User: The target is an acyl carrier protein from Streptomycetaceae: MTTSAPESTAQVVSSEEIRDMLLNLVASYLEQPVTDIRSDVKLLDYGLDSIFALTLCGDVEDEYGIEVKSTLAWDYPTIDAITGFLHEALSERV

The starting design is a 91-residue minibinder: SEEEKEEEEEERRKIKKILFRYARALLTLRRFVKRTGDEELEERADVLEERIDNLFARLENGDDIEVIERRFERIEEFFDAIVERVMELLA

Predicted structure:
Amino acid sequence: MTTSAPESTAQVVSSEEIRDMLLNLVASYLEQPVTDIRSDVKLLDYGLDSIFALTLCGDVEDEYGIEVKSTLAWDYPTIDAITGFLHEALSERV
Amino acid sequence: SEEEKEEEEEERRKIKKILFRYARALLTLRRFVKRTGDEELEERADVLEERIDNLFARLENGDDIEVIERRFERIEEFFDAIVERVMELLA
């Protein structure tokens, strides 16, 4: 009876972890170094399109096990805004 | 010409890269389509997936670049139409 330490609560993902995940997703999509991506710039100003916006939704859902609206990147147009939304949403589940 | 051949190869690589992004985005789009409950829209998503797969095959076969570009434009239009309908239904 070994390995199932009770996970009585999932650890809340920190805002910094969420931001880093999003920075890496955007950098990967743009094929640019993550150091070139700013978290306070609108994603549309990087020329990101509806394909990325939908892909982002799926990646967020897969990473954190939640459902998000297809309009996520329009409702929260910067990495900082999405980070804040996700941090609050993930803090409320449990 | 060598320049023309190089331009065509670059365009094929660009189309293939964007097509992979459409294929990935389609996985997410299907989740939203399912949330609409609209069976006809699910069938449209199935057709779109088949067209994407067919275009990958055309790229592998080295089909003419003008055929590739035309098919790709139709995929873009088809994808956008499904997205529009999803947003209308979920609004």
């Amino acid at each position: 009876m070994t390995t199932s330490a009770p996970e009585s609560t999932a650890q809340v993902v920190s805002s910094e972890e969420i931001r880093d995940m999003l920075l890496n997703l955007v950098a990967s999509y743009l094929e640019q170094p993550v150091t070139d991506i700013r978290s306070d710039v609108k994603l549309l100003d990087y020329g990101l399109d509806s394909i990325f916006a939908l892909t982002l939704c799926g990646d967020v859902e897969d990473e954190y096990g939640i459902e998000v609206k297809s309009t996520l990147a329009w409702d929260y147009p910067t990495i900082d805004a999405i980070t804040g939304f996700l941090h609050e949403a993930l803090s409320e589940r449990v | 010409s060598e320049e023309e051949k190089e331009e065509e190869e670059e365009e094929r690589r660009k189309i293939k890269k964007i097509l992979f992004r459409y294929a990935r985005a389609l996985l997410t789009l299907r989740r939203f389509v399912k949330r609409t409950g609209d069976e006809e829209l699910e069938e449209r998503a199935d057709v779109l997936e088949e067209r994407i797969d067919n275009l990958f095959a055309r790229l592998e076969n080295g089909d003419d670049i003008e055929v590739i570009e035309r098919r790709f434009e139709r995929i873009e239009e088809f994808f956008d139409a499904i997205v529009e309908r999803v947003m209308e239904l979920l609004a």

Where do they meet?

Reply: Binder helices 1 and 3 cover a hydrophobic patch around target Ile51 and Leu54, reaching to target Trp74. Basic side chains on helix 1 pair with the target's acidic Glu31, Asp59, Glu61 and Asp62. All structures and binding effects here are computed, not measured.

User: The first step changes binder helix 1 with Lys17Gln/Arg21Asn/Arg35Lys. Lys17 forms a salt bridge with target Glu31, Arg21 lies against target Tyr29 and hydrogen-bonds to its backbone, and Arg35 pairs with target Glu61 while touching Glu67. Is binding enhanced?

Reply: No, predicted binding is diminished. Gln17 only grazes target Glu31, Asn21 shifts to target Phe52, and Lys35 pairs with target Glu67. The shorter side chains probably cannot maintain the original polar links.

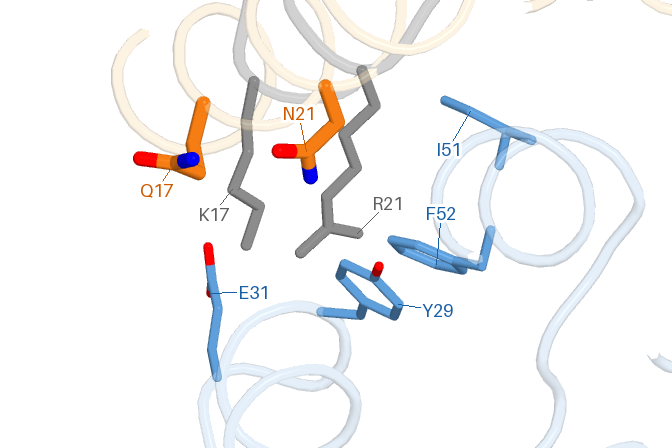
Arg21Asn and Lys17Gln near target Tyr29, Glu31 and Phe52, with old side chains gray, new ones orange and target residues blue. Here and below, any dashes link polar atoms that lie close in one sampled model; a bond that most other predictions lack is treated as absent in the text.

User: Next is Arg21Ala/Phe32Leu/Met87Phe. Arg21 holds target Tyr29, Phe32 sits among target Leu54, Cys57, Lys69 and Ser70, and Met87, on helix 3, meets target Trp74. Does this sacrifice binding strength?

Reply: Yes, predicted strength drops sharply, and no reliable complex emerges. Losing the arginine's reach or the ring at 32 could be responsible, but the changes cannot be separated.

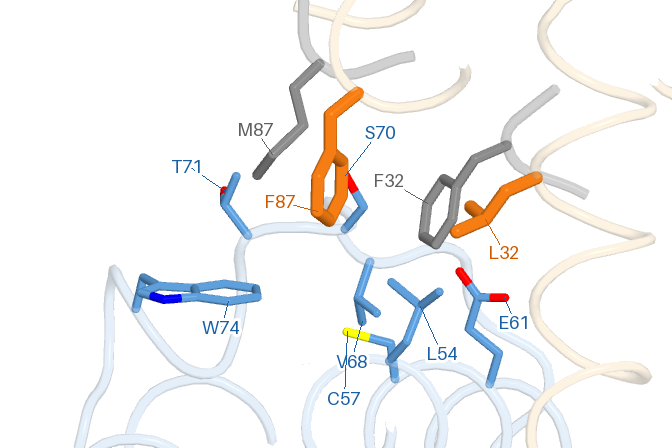
Phe32Leu and Met87Phe with target Leu54, Cys57, Ser70 and Trp74.

User: I need a binder at least as good as the reference, the best design so far. Arg24 contacts target Thr55 and Asp59, Leu29 target Leu54, and Arg35 target Glu61 and Glu67. Does Arg24Tyr/Leu29Met/Arg35His clear that bar?

Reply: No, it is predicted to fall short. Tyr24 keeps its neighbors, hydrogen-bonding to target Asp59, and Met29 still meets target Leu54, but His35 only brushes target Glu67. The lost salt bridges may outweigh a new contact between binder Phe79 and target Ile51.

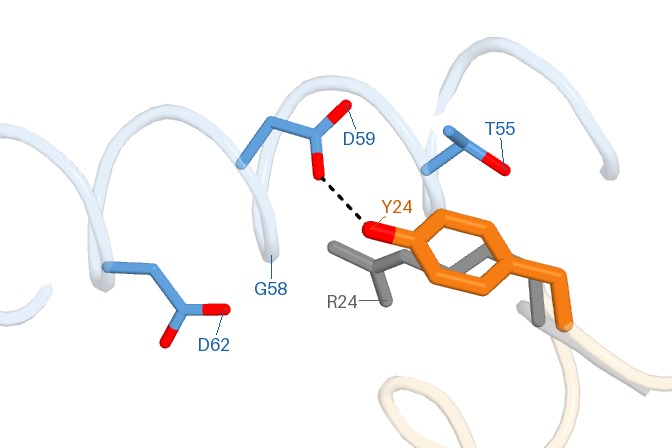
Arg24Tyr beside target Thr55 and Asp59.

User: Arg21Leu/Phe79Leu replaces the arginine at target Tyr29 and a helix 3 ring resting on target Leu54. Is binding enhanced?

Reply: No, computed binding is essentially unaltered, so the starting design remains the reference. Leu21 finds target Phe52 and Leu79 target Ile51. These hydrophobic contacts may offset the lost backbone hydrogen bond.

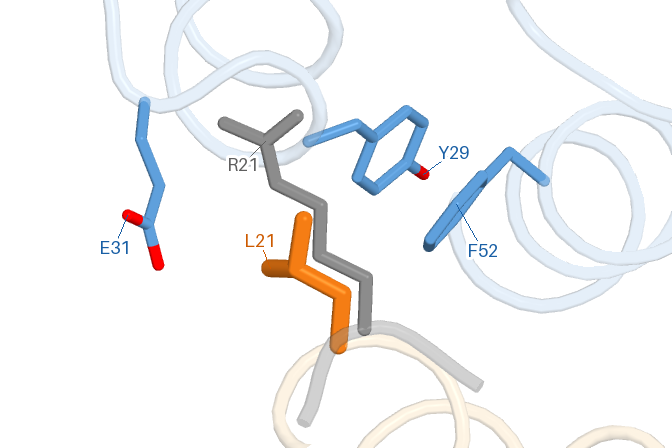
Arg21Leu near target Tyr29, Glu31 and Phe52, with the old binder overlaid on the new pose.

User: Tyr22, on helix 1, leans on target Ile51. Does Tyr22Met sacrifice binding strength?

Reply: No, predicted strength improves, and Met22 enters the reference. It still touches target Ile51, which binder Phe79 now reaches too. A flexible nonpolar chain plausibly fits around this branched residue better than a rigid ring does.

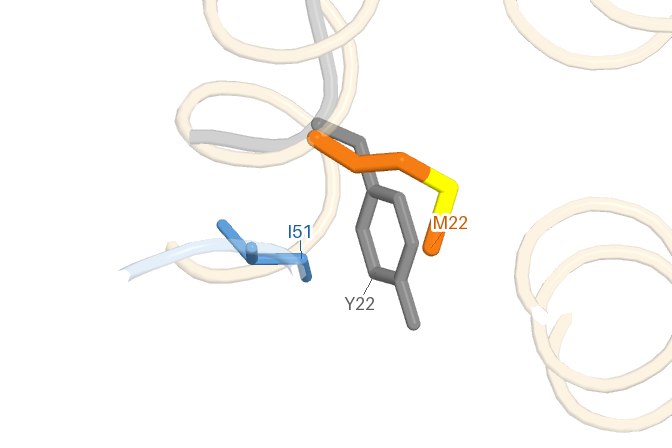
Tyr22Met beside target Ile51.

User: Ala25 touches target Ile51, and Arg31 pairs with target Glu61 and Asp62. Does Ala25Gly/Arg31Lys at least match the new reference?

Reply: No, it falls far short in the predictions. Lys31 keeps the salt bridges, but Gly25 scarcely reaches target Ile51 and Thr55, and several other helix 1 contacts disappear. Glycine is the likelier culprit, since it removes a packing methyl group and tends to loosen helices.

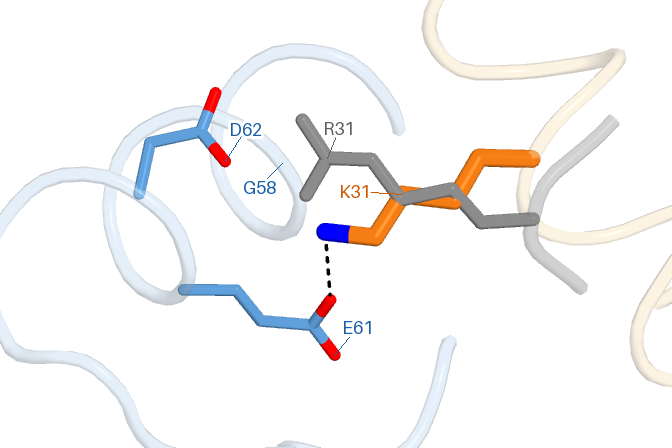
Arg31Lys with target Glu61 and Asp62.

User: Ala25Met puts a larger side chain at that same contact with target Ile51. Is binding enhanced?

Reply: No, predicted binding is greatly diminished, and the binder's placement becomes uncertain. The helix probably sits too close to the target here to accommodate methionine.

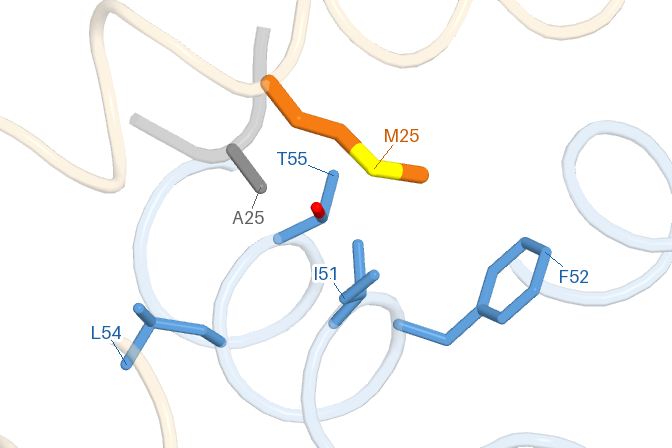
Ala25Met among target Ile51, Phe52, Leu54 and Thr55.

User: Thr28 lies against target Leu54 and Gly58, a turn away from Phe32 at target Cys57 and Ser70. Does Thr28Ala/Phe32Trp sacrifice binding strength?

Reply: Yes, a large loss is predicted, with no dependable binding geometry. Alanine may leave a gap, tryptophan may crowd its site, or both.

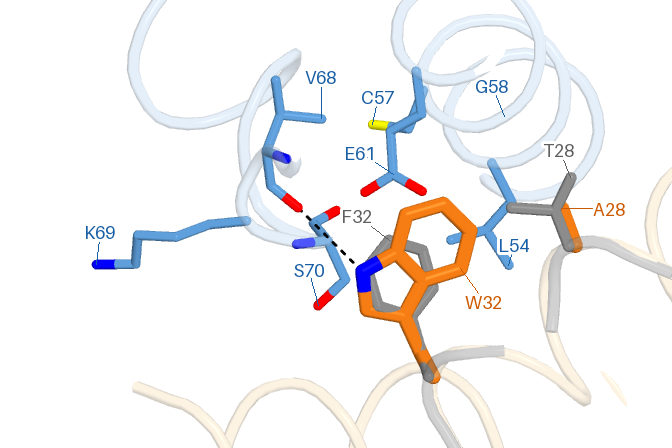
Phe32Trp and Thr28Ala around target Leu54, Cys57, Gly58 and Ser70.

User: Met22 touches target Ile51, while Phe79 now spans target Ser50, Ile51 and Leu54. Does Met22Val/Phe79Leu clear the bar set by the reference?

Reply: No, it is predicted to fall far below, and its contacts cannot be trusted. Leu79 is tolerated alongside Leu21 in the starting design, so the trouble may be valine, or shrinking both side chains around target Ile51 at once.

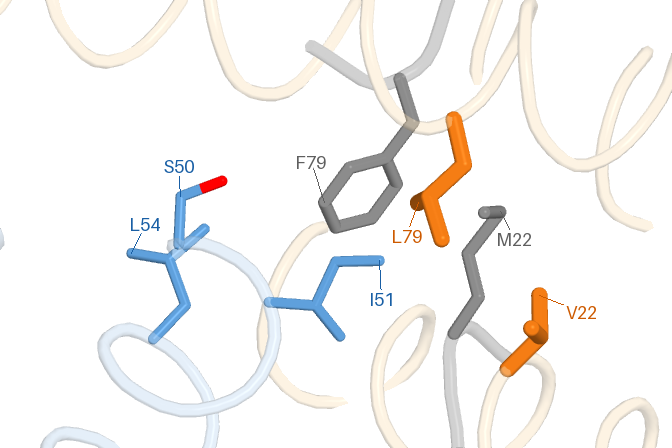
Phe79Leu and Met22Val near target Ser50, Ile51 and Leu54.

User: Thr28Val/Phe32Leu returns to the pair covering target Leu54, Cys57 and Gly58. Is binding enhanced?

Reply: No, modelled binding is much diminished, with no well-defined complex. Both variants containing Leu32 fare badly, suggesting that this site needs a broad ring, although neither isolates the change.

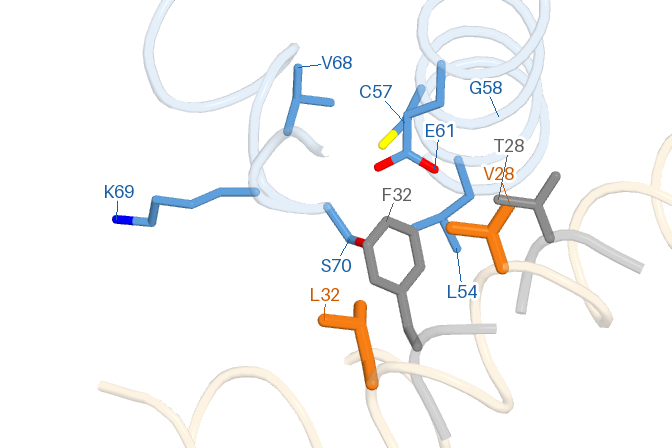
Phe32Leu and Thr28Val with target Leu54, Cys57, Gly58 and Ser70.

User: Arg24 pairs with target Asp59, and Thr28 covers target Leu54 and Gly58. Does Arg24Val/Thr28Val sacrifice binding strength?

Reply: No, computed strength improves, and both changes join the reference. Val24 has no lasting target contact, while Val28 keeps threonine's partners. Swapping a hydroxyl for a methyl may suit this nonpolar spot, though either change could contribute. The result also points to Leu32 as the previous step's problem.

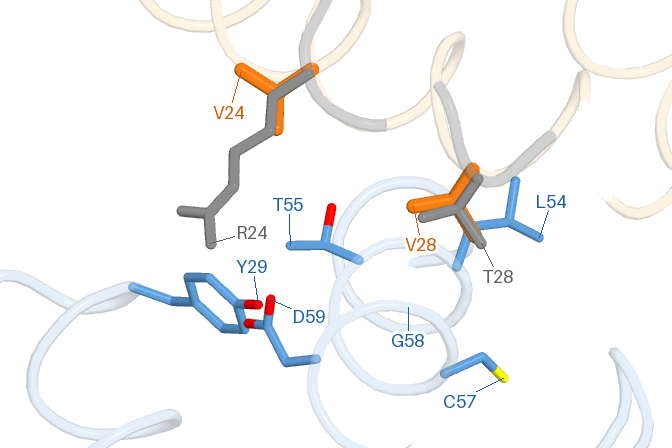
Thr28Val and Arg24Val near target Leu54, Gly58 and Asp59.

User: Phe32 contacts target Leu54, Cys57, Lys69 and Ser70, and Met87 contacts target Thr71 and Trp74. Is Phe32Tyr/Met87Phe at least as good as the reference?

Reply: Yes, it is predicted to surpass it, and both changes carry forward. Tyr32 keeps the ring's packing and adds hydrogen bonds to target Glu61 and the backbone of target Val68. Phe87 spreads across target Ser70, Thr71 and Trp74. Both plausibly secure the target's loop.

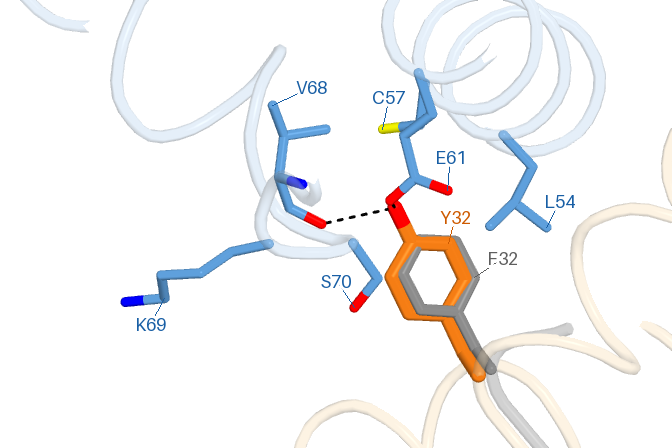
Phe32Tyr among target Leu54, Glu61, Val68 and Ser70.

User: Arg21 now pairs with target Glu31 as well as holding Tyr29, and Phe79 covers target Ser50, Ile51 and Leu54. Is binding enhanced by Arg21Phe/Phe79Met?

Reply: No, it is expected to be greatly diminished. Both new residues contact only target Ile51, which binder Ala25 no longer touches. Losing the arginine's polar anchor and the broad coverage at 79 probably unsettles the fit.

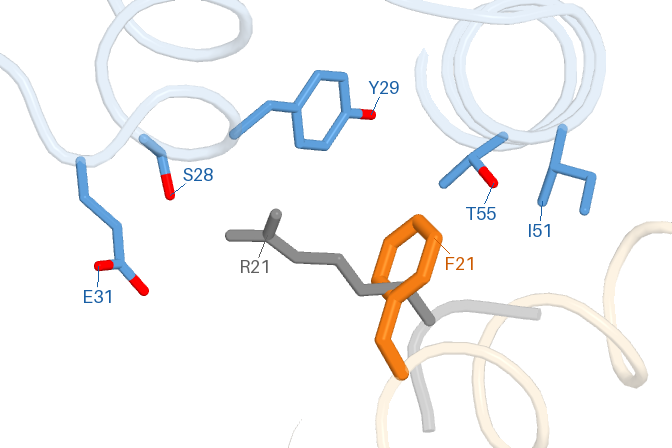
Arg21Phe near target Tyr29, Glu31 and Ile51.

User: Tyr32 bonds to target Glu61 and Val68, and Phe87 lies across target Ser70, Thr71 and Trp74. Does Tyr32His/Phe87Gln sacrifice binding strength?

Reply: Yes, much of the predicted strength is lost. His32 retains only target Ser70, and Gln87 only target Thr71. Histidine is likely too short for tyrosine's hydrogen bonds, and glutamine offers no aromatic face.

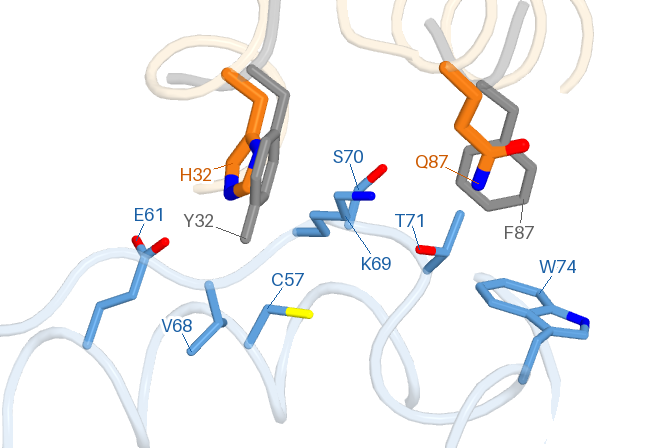
Tyr32His and Phe87Gln with target Glu61, Val68, Ser70, Thr71 and Trp74.

User: Arg21Ile/Phe79Leu again replaces the link to target Tyr29 and Glu31 and the ring over target Ile51 and Leu54. Does it clear the bar?

Reply: No, it falls far short in the predictions, with no convincing docked arrangement. The similar Leu21/Leu79 pair is neutral in the starting design, so isoleucine's branching or the intervening changes may matter. There are no reliable contacts to settle it.

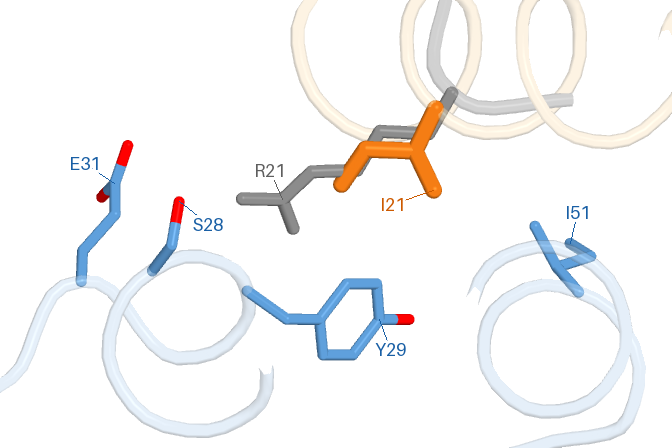
Arg21Ile beside target Tyr29 and Glu31.

User: Lys17 pairs with target Glu31, Arg21 holds target Tyr29 and Glu31, and Leu27 has no regular partner on the target. Is binding enhanced by Lys17Arg/Arg21His/Leu27Arg?

Reply: No, computed binding is diminished. Arg17 only skims target Tyr29 and Glu31, His21 touches target Tyr29 without the hydrogen bond, and Arg27 stays unengaged. Losing the salt bridges to target Glu31 probably contributes, even though position 17 remains positive.

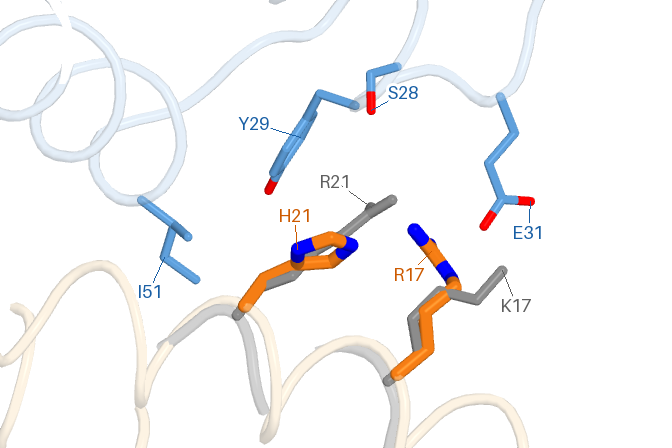
Arg21His and Lys17Arg near target Tyr29 and Glu31.

User: Met22 touches target Ile51, while Lys14 on helix 1 and Glu76 on helix 3 make no consistent target contact. Does Lys14Arg/Met22Leu/Glu76Lys sacrifice binding strength?

Reply: No, predicted strength improves, and this becomes the reference. Lys76 forms a salt bridge with target Asp49, hydrogen-bonds to target Ser50 and rests on target Ile51. Leu22 also touches that isoleucine, and Arg14 stays off the interface. Reversing the charge near an aspartate is a plausible explanation, though it is not tested alone.

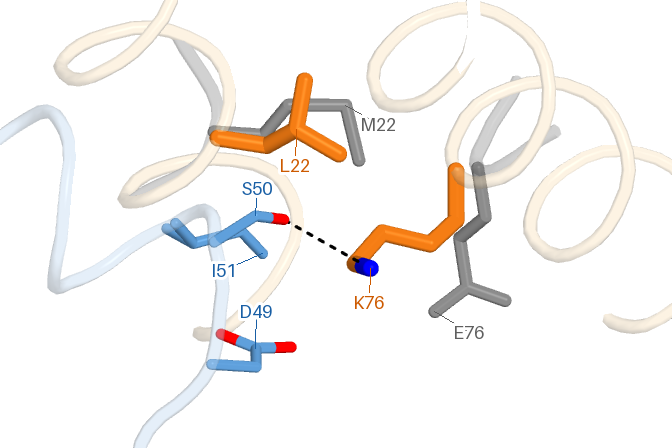
Glu76Lys and Met22Leu with target Asp49, Ser50 and Ile51.

User: Arg21 holds target Tyr29 and Glu31, and Leu22 meets target Ile51. Does Arg21His/Leu22Tyr at least match the reference?

Reply: No, it is predicted to fall far short. His21 keeps only the packing against target Tyr29. Tyr22 touches target Ile51, but binder Lys76 loses its contacts. The bulky ring may displace that lysine, compounding the loss of the arginine.

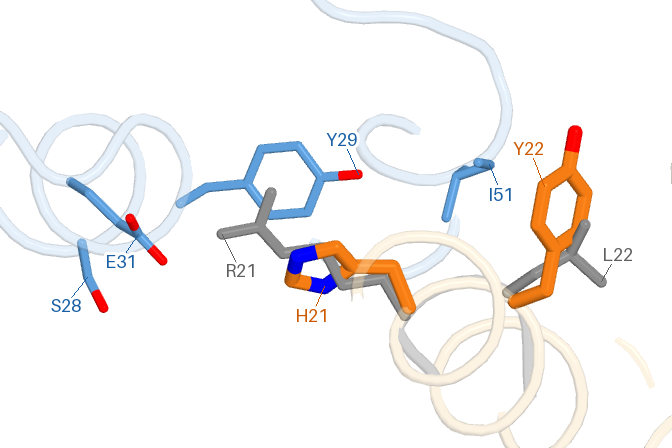
Arg21His and Leu22Tyr near target Tyr29, Glu31 and Ile51.

User: Which design is best overall?

Reply: The one carrying Lys14Arg/Tyr22Leu/Arg24Val/Thr28Val/Phe32Tyr/Glu76Lys/Met87Phe, which is predicted to bind far better than the start. Its sequence is: SEEEKEEEEEERRRIKKILFRLAVALLVLRRYVKRTGDEELEERADVLEERIDNLFARLENGDDIEVIERRFERIKEFFDAIVERVFELLA

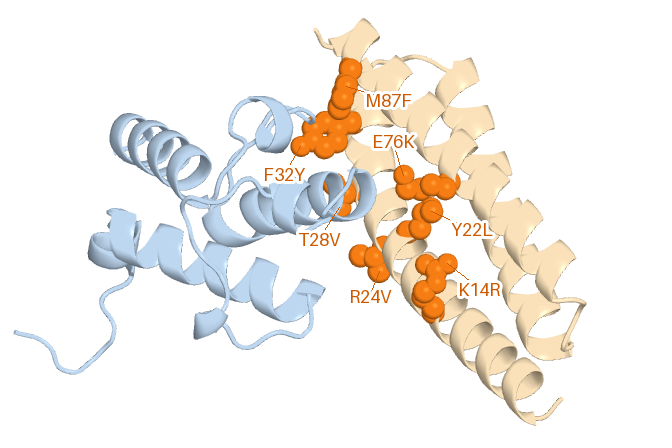
The final complex, with the target pale blue, the binder pale orange and side chains that differ from the start as orange spheres.

User: What does this target want from a binder?

Reply: The predictions favor a closely fitted hydrophobic center over target Ile51 and Leu54. On the binder, that means leucine or methionine at 22, a small alanine at 25, and Val28, Leu29, Phe79 and Val83. They also favor aromatic rings by the target's loop, with Tyr32 hydrogen-bonding to target Glu61 and Val68, and Phe87 against target Trp74.

Around that center, they favor long, positive side chains: Lys17 and Arg21 at target Glu31, Arg31 at target Glu61 and Asp62, Arg35 at target Glu61, and Lys76 at target Asp49. The salt bridge to target Asp59 appears dispensable.

Single changes argue against tyrosine at binder position 22 and methionine at 25. Combined changes argue, less directly, against glycine at 25, leucine, histidine or tryptophan at 32, glutamine at 87, and most replacements of Arg21 or Phe79.